The binder, a nanobody, covered a mostly helical surface of the RNase III domain of Ribonuclease 3 from Spiroplasma citri, where aromatic and aliphatic side chains lay among several charged ones. All structures and binding changes described here were predicted by computation, and none was observed experimentally.

Target sequence: LKAFFKQYHVFIKERQYYLEALTHNSYANEHNLSYTYQRMEFLGDAILAKEISLYLFLSFPDKNEGEITNLRSKIVREGTLAELVRRMNWAPFLLLGKGEIKTKGYEKNRILADIYESMIAALYLDLG

Starting nanobody: QVQLVESGGGLVQAGGSLRLSCAASGSTSSILVTGWYRQAPGKQRELVAVIFFNGLTEYADSVEGRSTISSDNAKNTVYLQLSSLKPEDTAVYYCNADTSFFSGLAEAARYWGQGTQVTVSS

Computed backbone of the complex, before any changes:
Amino acid sequence: LKAFFKQYHVFIKERQYYLEALTHNSYANEHNLSYTYQRMEFLGDAILAKEISLYLFLSFPDKNEGEITNLRSKIVREGTLAELVRRMNWAPFLLLGKGEIKTKGYEKNRILADIYESMIAALYLDLG
Amino acid sequence: QVQLVESGGGLVQAGGSLRLSCAASGSTSSILVTGWYRQAPGKQRELVAVIFFNGLTEYADSVEGRSTISSDNAKNTVYLQLSSLKPEDTAVYYCNADTSFFSGLAEAARYWGQGTQVTVSS
Repeated sequence: LKAFFKQYHVFIKERQYYLEALTHNSYANEHNLSYTYQRMEFLGDAILAKEISLYLFLSFPDKNEGEITNLRSKIVREGTLAELVRRMNWAPFLLLGKGEIKTKGYEKNRILADIYESMIAALYLDLG
Repeated sequence: QVQLVESGGGLVQAGGSLRLSCAASGSTSSILVTGWYRQAPGKQRELVAVIFFNGLTEYADSVEGRSTISSDNAKNTVYLQLSSLKPEDTAVYYCNADTSFFSGLAEAARYWGQGTQVTVSS
């Protein structure tokens, strides 16, 4: 994981944020961990919404609130975020329990979309 | 790093058409949105159209119905087709790419080409 970010000139400082962001509930249950990516996803959802809203607000000064809200919903939908995770190749780092692996959890759009948001939160907490 | 090179500008008669090309190189898989902007003499740079990595497109009101943005991912190239051109469309057209919505990563995440001149004569 550290090596992955290094190739894009991102130098992570606190590895634990990323481990937490990549930990699915199924893995945490099997390993008796006190954390999952769910709290990070909660934070990441807000950070992503803020950043995309700012981008749309600045990019389209002549569009009304309804129009930019609609655009935001099309950008942040589950399939879109899952595709981003696939393009960034974050799925191999996902920590899944054995049952979730058997059902190919690393291919599920919902899990991948959650991971995008949780990793955004990890990057925010680590790098500001 | 992403490098962008625009082409396809030139002199065209009112009512005519042009296709602008934005060829991207470098870390192109990191591009989340590609946009076309324009700046007429003495005016602020304004957005014309964007295309997101998922294919979603959106246009400024001033060009809606007269422009189409599209991409050829195999060539890492984004196109802006302009039609029914008017003298007020005369501007330098710039390609822009954003590689992150997250500003904490993104201080160097916006990339601009050098621009291509479009001149529409009446």

Residues were numbered sequentially along each chain, without an antibody numbering scheme. Every mutation was made in the binder, and each trial was compared with the template, the best design up to that point.

In trial 1, once F53->Y/L105->N was made, the predicted interaction stayed about the same. In CDR2, Y53 gained hydrogen bonds with target T80 and R87 but stopped packing against E83 and R87. In CDR3, the polar N105 gave up the leucine's contact with target L123. Gains and losses may have cancelled, and the template was unchanged.

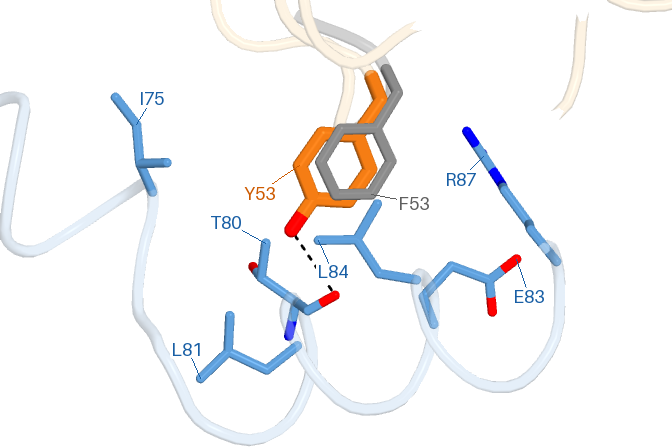
F53->Y near target T80, E83, L84 and R87, with the old side chain gray, the new one orange and target residues blue. These views use one predicted model apiece and draw its polar contacts as dashes; the description keeps to bonds found in a majority of the models.

For the L32->F/S100->M variant of trial 2, the predicted affinity improved. In CDR1, L32 had only grazed target L84, whereas F32 packed against I52, I75 and L84. In CDR3, S100 had lacked a steady contact, whereas M100 lay against target L84, M88, W90 and Y116, its backbone hydrogen-bonding to Y116. Both larger side chains probably buried more nonpolar surface, and both entered the template.

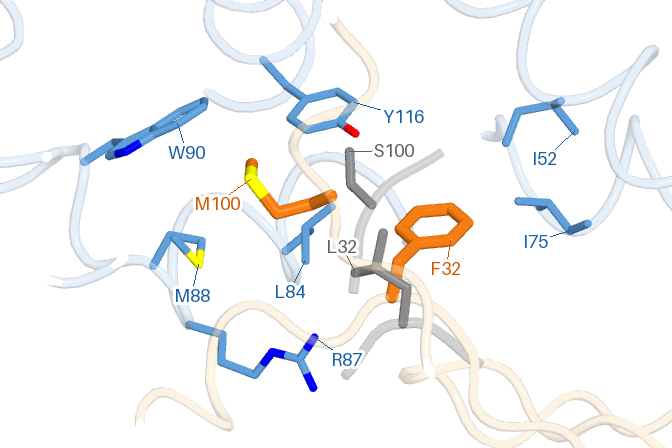
L32->F and S100->M among target I52, I75, L84, M88, W90 and Y116.

In trial 3, F32->L/F52->Y/D98->R/M100->S appeared detrimental to modelled binding. The two reversions removed most of the newly acquired packing, and the binder shifted on the target. Binder Y52 added a hydrogen bond to target Y55, and binder R98 leaned on the same ring, but these evidently did not compensate.

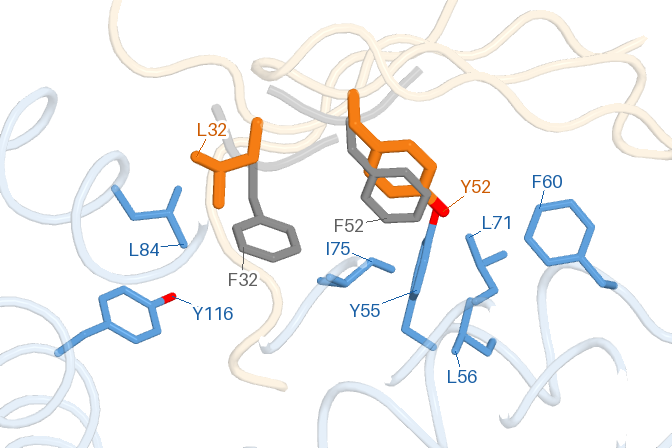
F52->Y and F32->L beside target Y55, F60, I75 and L84.

Once V33->F/E58->D/D98->N/F101->V was made in trial 4, the computed interaction was severely undermined. F101 in CDR3 had contacted target F5, Y8, V10 and M88, while the smaller valine only skimmed the surface. D58 kept the salt bridge to target K63 but no longer reached L71. F33 retained contact with target Y55, and N98 had no steady partner. Loss of the ring at 101 was a plausible cause, though it was not isolated.

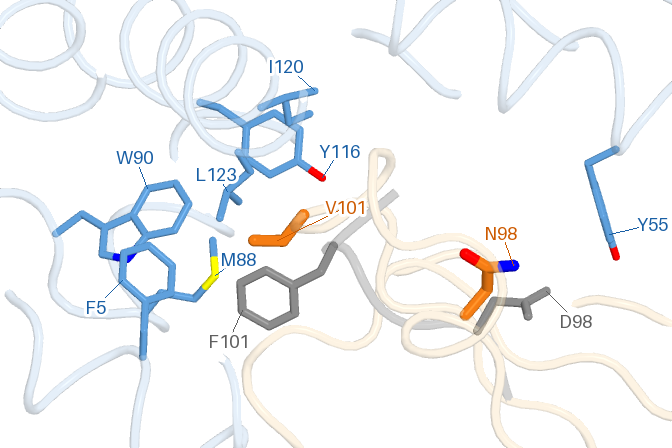
F101->V and D98->N with target F5, Y55, M88, W90 and Y116.

For the I31->Q/F32->D variant of trial 5, the expected affinity declined. Position 31 kept its backbone hydrogen bond to target R87, but D32 touched only target L84, having lost I52 and I75. A carboxylate is costly to strip of water and probably suited this hydrophobic patch poorly.

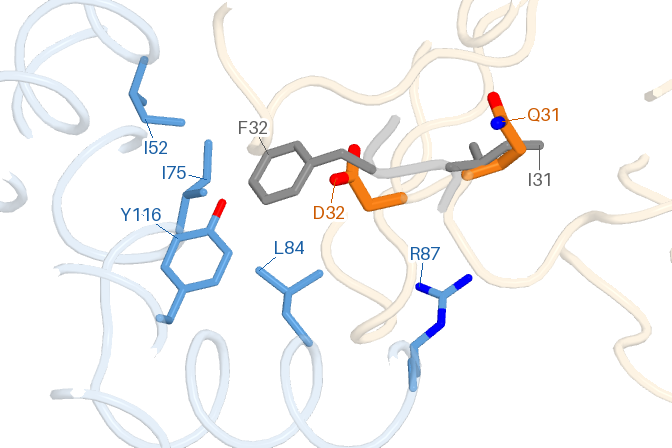
I31->Q and F32->D near target I52, I75, L84 and R87.

In trial 6, F52->V/E58->L appeared highly detrimental to predicted binding. Within CDR2, V52 still met target I75 but lost the aromatic contact with Y55. L58 preserved packing against target F60 and L71, yet could not form the glutamate's salt bridge with K63. Either loss, or both, could have been responsible.

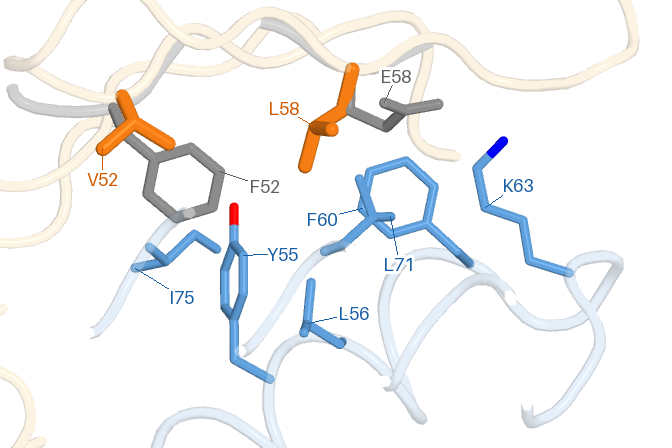
F52->V and E58->L with target Y55, F60, K63, L71 and I75.

Once S29->N/S103->A was made in trial 7, the modelled interaction was strengthened. S29 in CDR1 had already hydrogen-bonded to target Y8 and R87; the larger asparagine bonded to Y8 and the R87 backbone and also packed against both residues. Position 103 had no steady contact before or after, so contacts could not explain any part it played. Both mutations were carried forward.

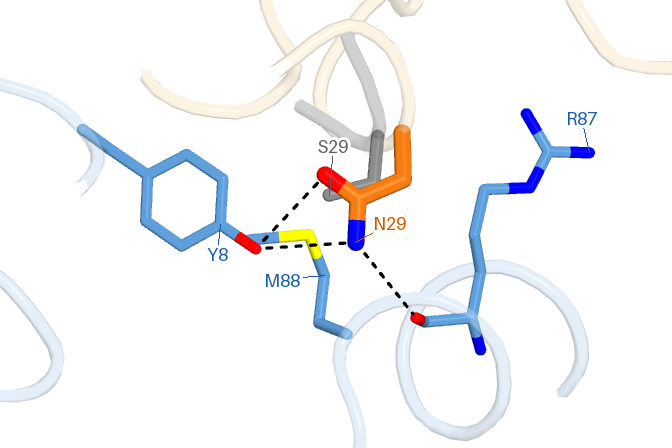
S29->N beside target Y8, R87 and M88.

For the V50->L/F53->Y variant of trial 8, the computed affinity fell. L50 reached target Y55 in addition to F60, while Y53 lost target T80. Further along the binder, Y59 lost its backbone hydrogen bond and D61 its salt bridge to target K63, suggesting that the added bulk altered how CDR2 was seated.

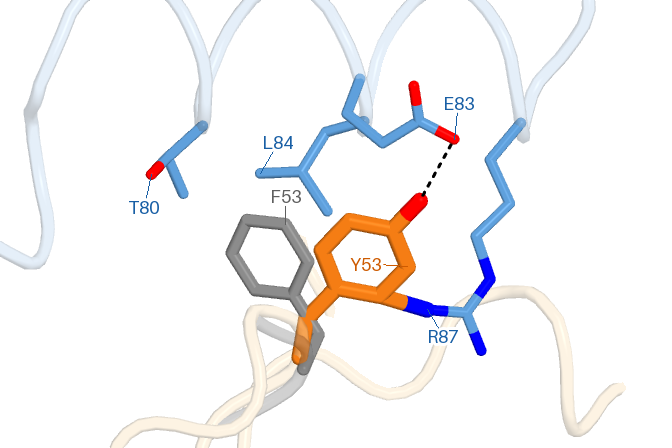
F53->Y with target T80, E83, L84 and R87.

In trial 9, S27->T/S30->N/Y59->L/L105->P appeared to weaken predicted binding. The two CDR1 positions kept their partners, but binder L59 and D61 made neither of the former bonds to target K63. P105 lost the leucine's marginal contact with target L123 and L127, and proline may also have constrained CDR3.

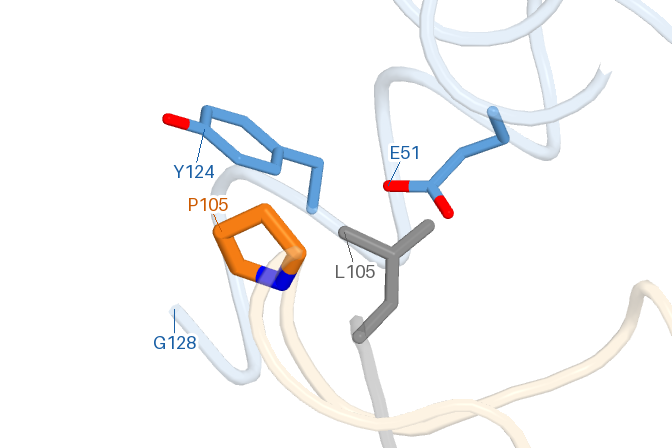
L105->P near target E51, Y124 and G128, with the old binder laid onto the new pose.

Once N29->S/M100->S was made in trial 10, the predicted interaction was undermined. S29 still hydrogen-bonded to target Y8, although it no longer packed there. S100 merely brushed target Y116 and I120, giving up the methionine's hold on L84, M88, W90 and Y116. This was the larger structural loss and probably the more costly one.

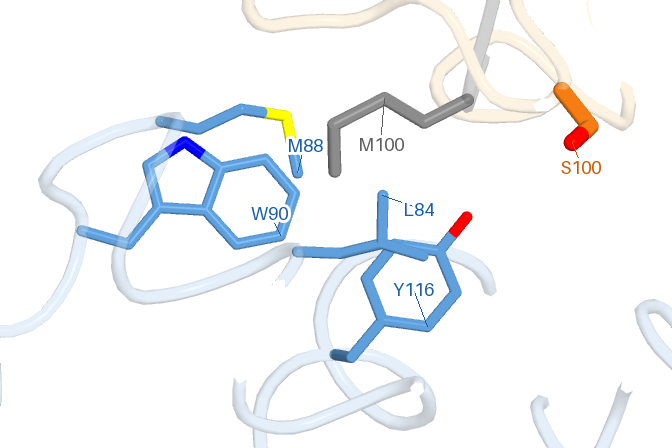
M100->S among target L84, M88, W90 and Y116.

For the F102->W/L105->V variant of trial 11, the modelled affinity declined. F102 in CDR3 had rested against target L48, E51 and I52; tryptophan kept E51 but exchanged the other two for L123, suggesting that the larger ring fitted less well. Position 105 remained peripheral, and binder N29 lost contact with target Y8.

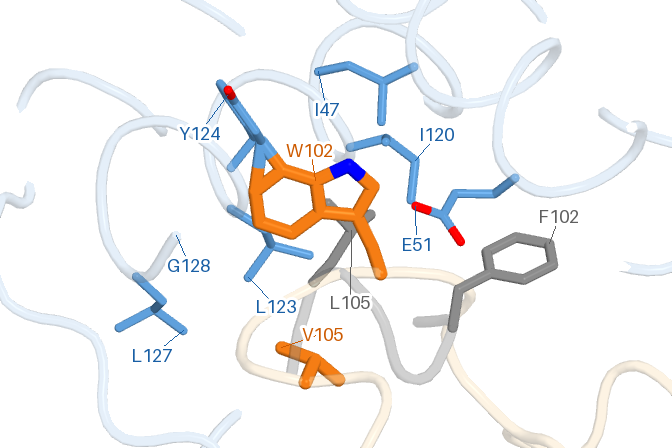
F102->W and L105->V near target I47, E51, L123, Y124 and L127.

In trial 12, F32->L/M100->S appeared strongly detrimental to computed binding. L32 retained only target L84, and S100 made no lasting contact. This reversal of trial 2 supported the joint importance of the two hydrophobic side chains, which together had spanned the surface from target I75 to W90.

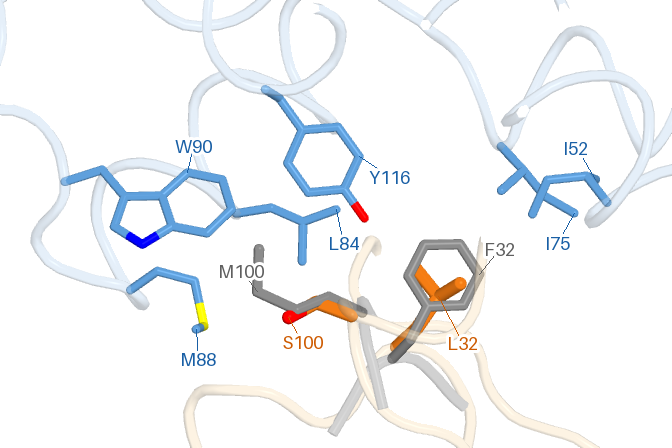
F32->L and M100->S with target I52, I75, L84, M88, W90 and Y116.

Once V33->A/F53->V/D98->Q/G104->V was made in trial 13, the predicted interaction was strengthened. V104 placed a nonpolar side chain against target L123 and Y124, where glycine had offered none. Q98 packed against target Y55 as the smaller A33 withdrew from it, and V53 kept target L84 and R87 while releasing T80 and E83. Binder N54 and A103 gained hydrogen bonds, whereas N29 and Y59 lost theirs. All four mutations entered the template, with their individual contributions unresolved.

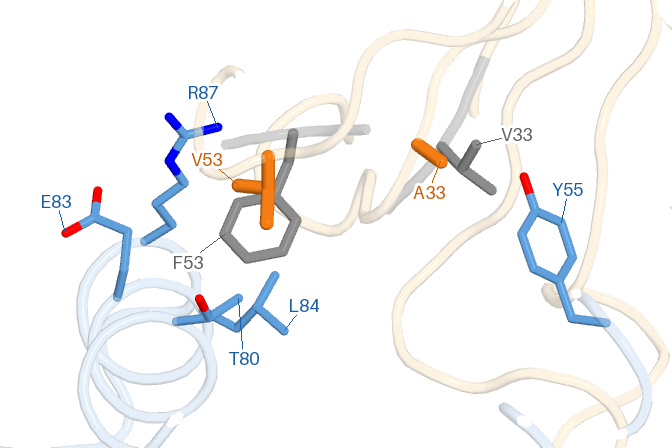
F53->V and V33->A beside target Y55, T80, E83, L84 and R87.

For the Y59->F/F101->H variant of trial 14, the expected affinity dropped sharply. F101 had bridged target Y8, M88, W90 and L123, while the more polar histidine met only M88 and Y116. Binder Y59 had hardly engaged target K63 in this template, so the mutation at 101 was the likelier cause.

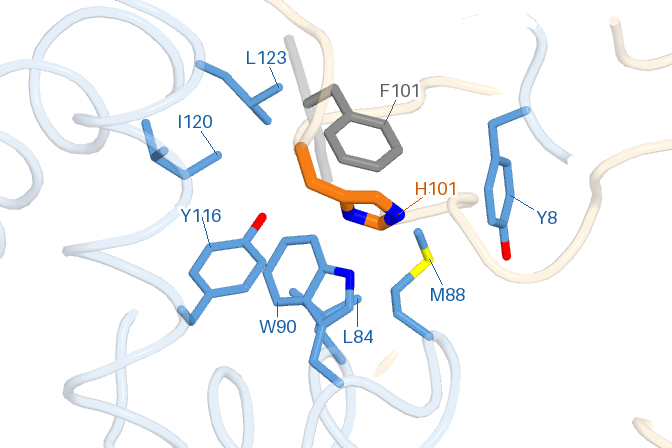
F101->H among target Y8, M88, W90, Y116 and L123.

In trial 15, N29->Q/F101->S appeared very damaging to modelled binding. Q29 packed against target R87 as asparagine had, but S101 held none of the phenylalanine's contacts. Together with the valine and histidine variants, this suggested that the site needed a large nonpolar side chain.

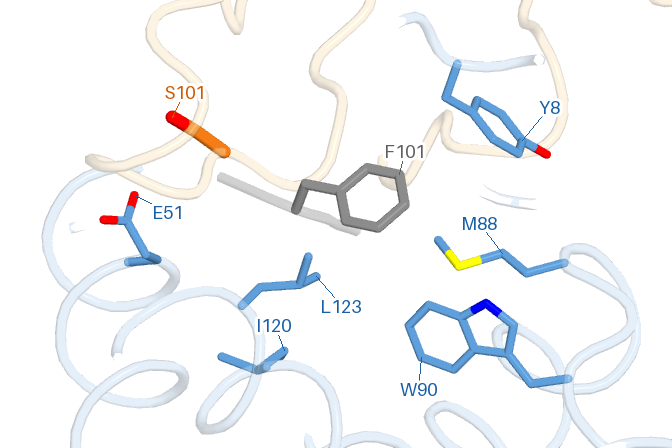
F101->S near target Y8, M88, W90 and L123.

Once V53->I/F102->Q was made in trial 16, the computed interaction was greatly weakened. I53 kept the valine's partners and added target E83. Q102, however, made only a glancing contact with target E51, where phenylalanine had covered L48, E51, I52 and Y55. The loss of that largely hydrophobic packing probably dominated.

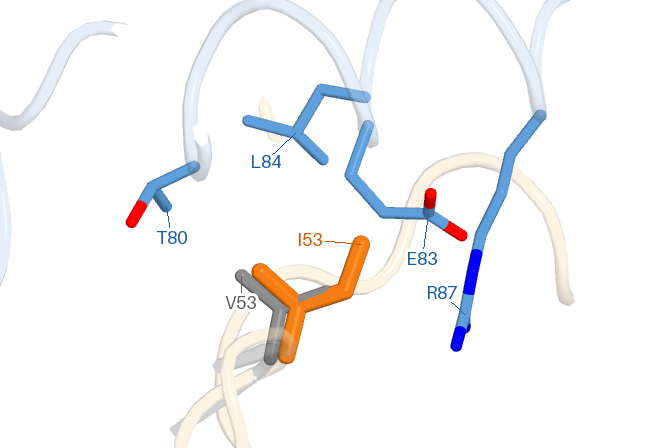
V53->I with target T80, E83, L84 and R87.

The best design overall was that of trial 13, which was predicted to bind far better than the start, with a confidently modelled interface. It carried S29->N/L32->F/V33->A/F53->V/D98->Q/S100->M/S103->A/G104->V.

Final nanobody: QVQLVESGGGLVQAGGSLRLSCAASGSTNSIFATGWYRQAPGKQRELVAVIFVNGLTEYADSVEGRSTISSDNAKNTVYLQLSSLKPEDTAVYYCNAQTMFFAVLAEAARYWGQGTQVTVSS

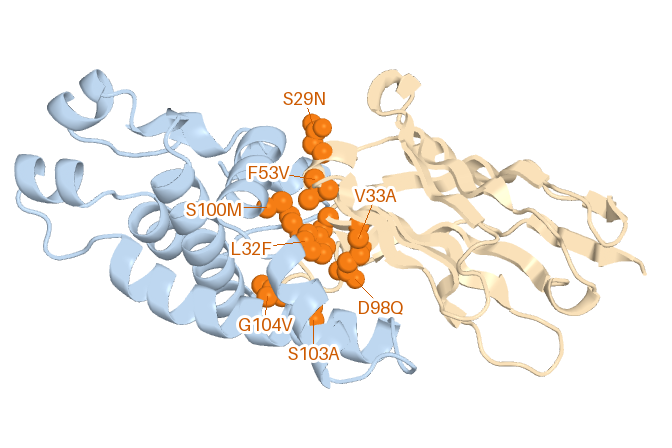
The whole final complex, with the target pale blue, the binder pale orange and side chains that differ from the start as orange spheres.

For this target, the predictions favored a hydrophobic CDR3: methionine at 100 against target L84, M88, W90 and Y116, phenylalanine at 101 against target Y8, M88, W90 and L123, and phenylalanine at 102 along the helix bearing target L48 to Y55. In the other loops, they favored phenylalanines at 32 and 52 near target I75, and a glutamate at 58 able to pair with target K63 while packing against F60 and L71. Binder N29, Q98 and V104 added packing in improved designs, although only in combination with other mutations, and position 53 did not require an aromatic ring.

The predictions argued most strongly against small or polar residues at binder positions 100 to 102. Designs with leucine or aspartate at 32, tryptophan at 102, or valine at 52 together with an uncharged residue at 58 also fared worse. Added bulk alone was therefore insufficient: the models preferred nonpolar side chains sized to each patch, with the salt bridge from E58 to target K63 kept intact.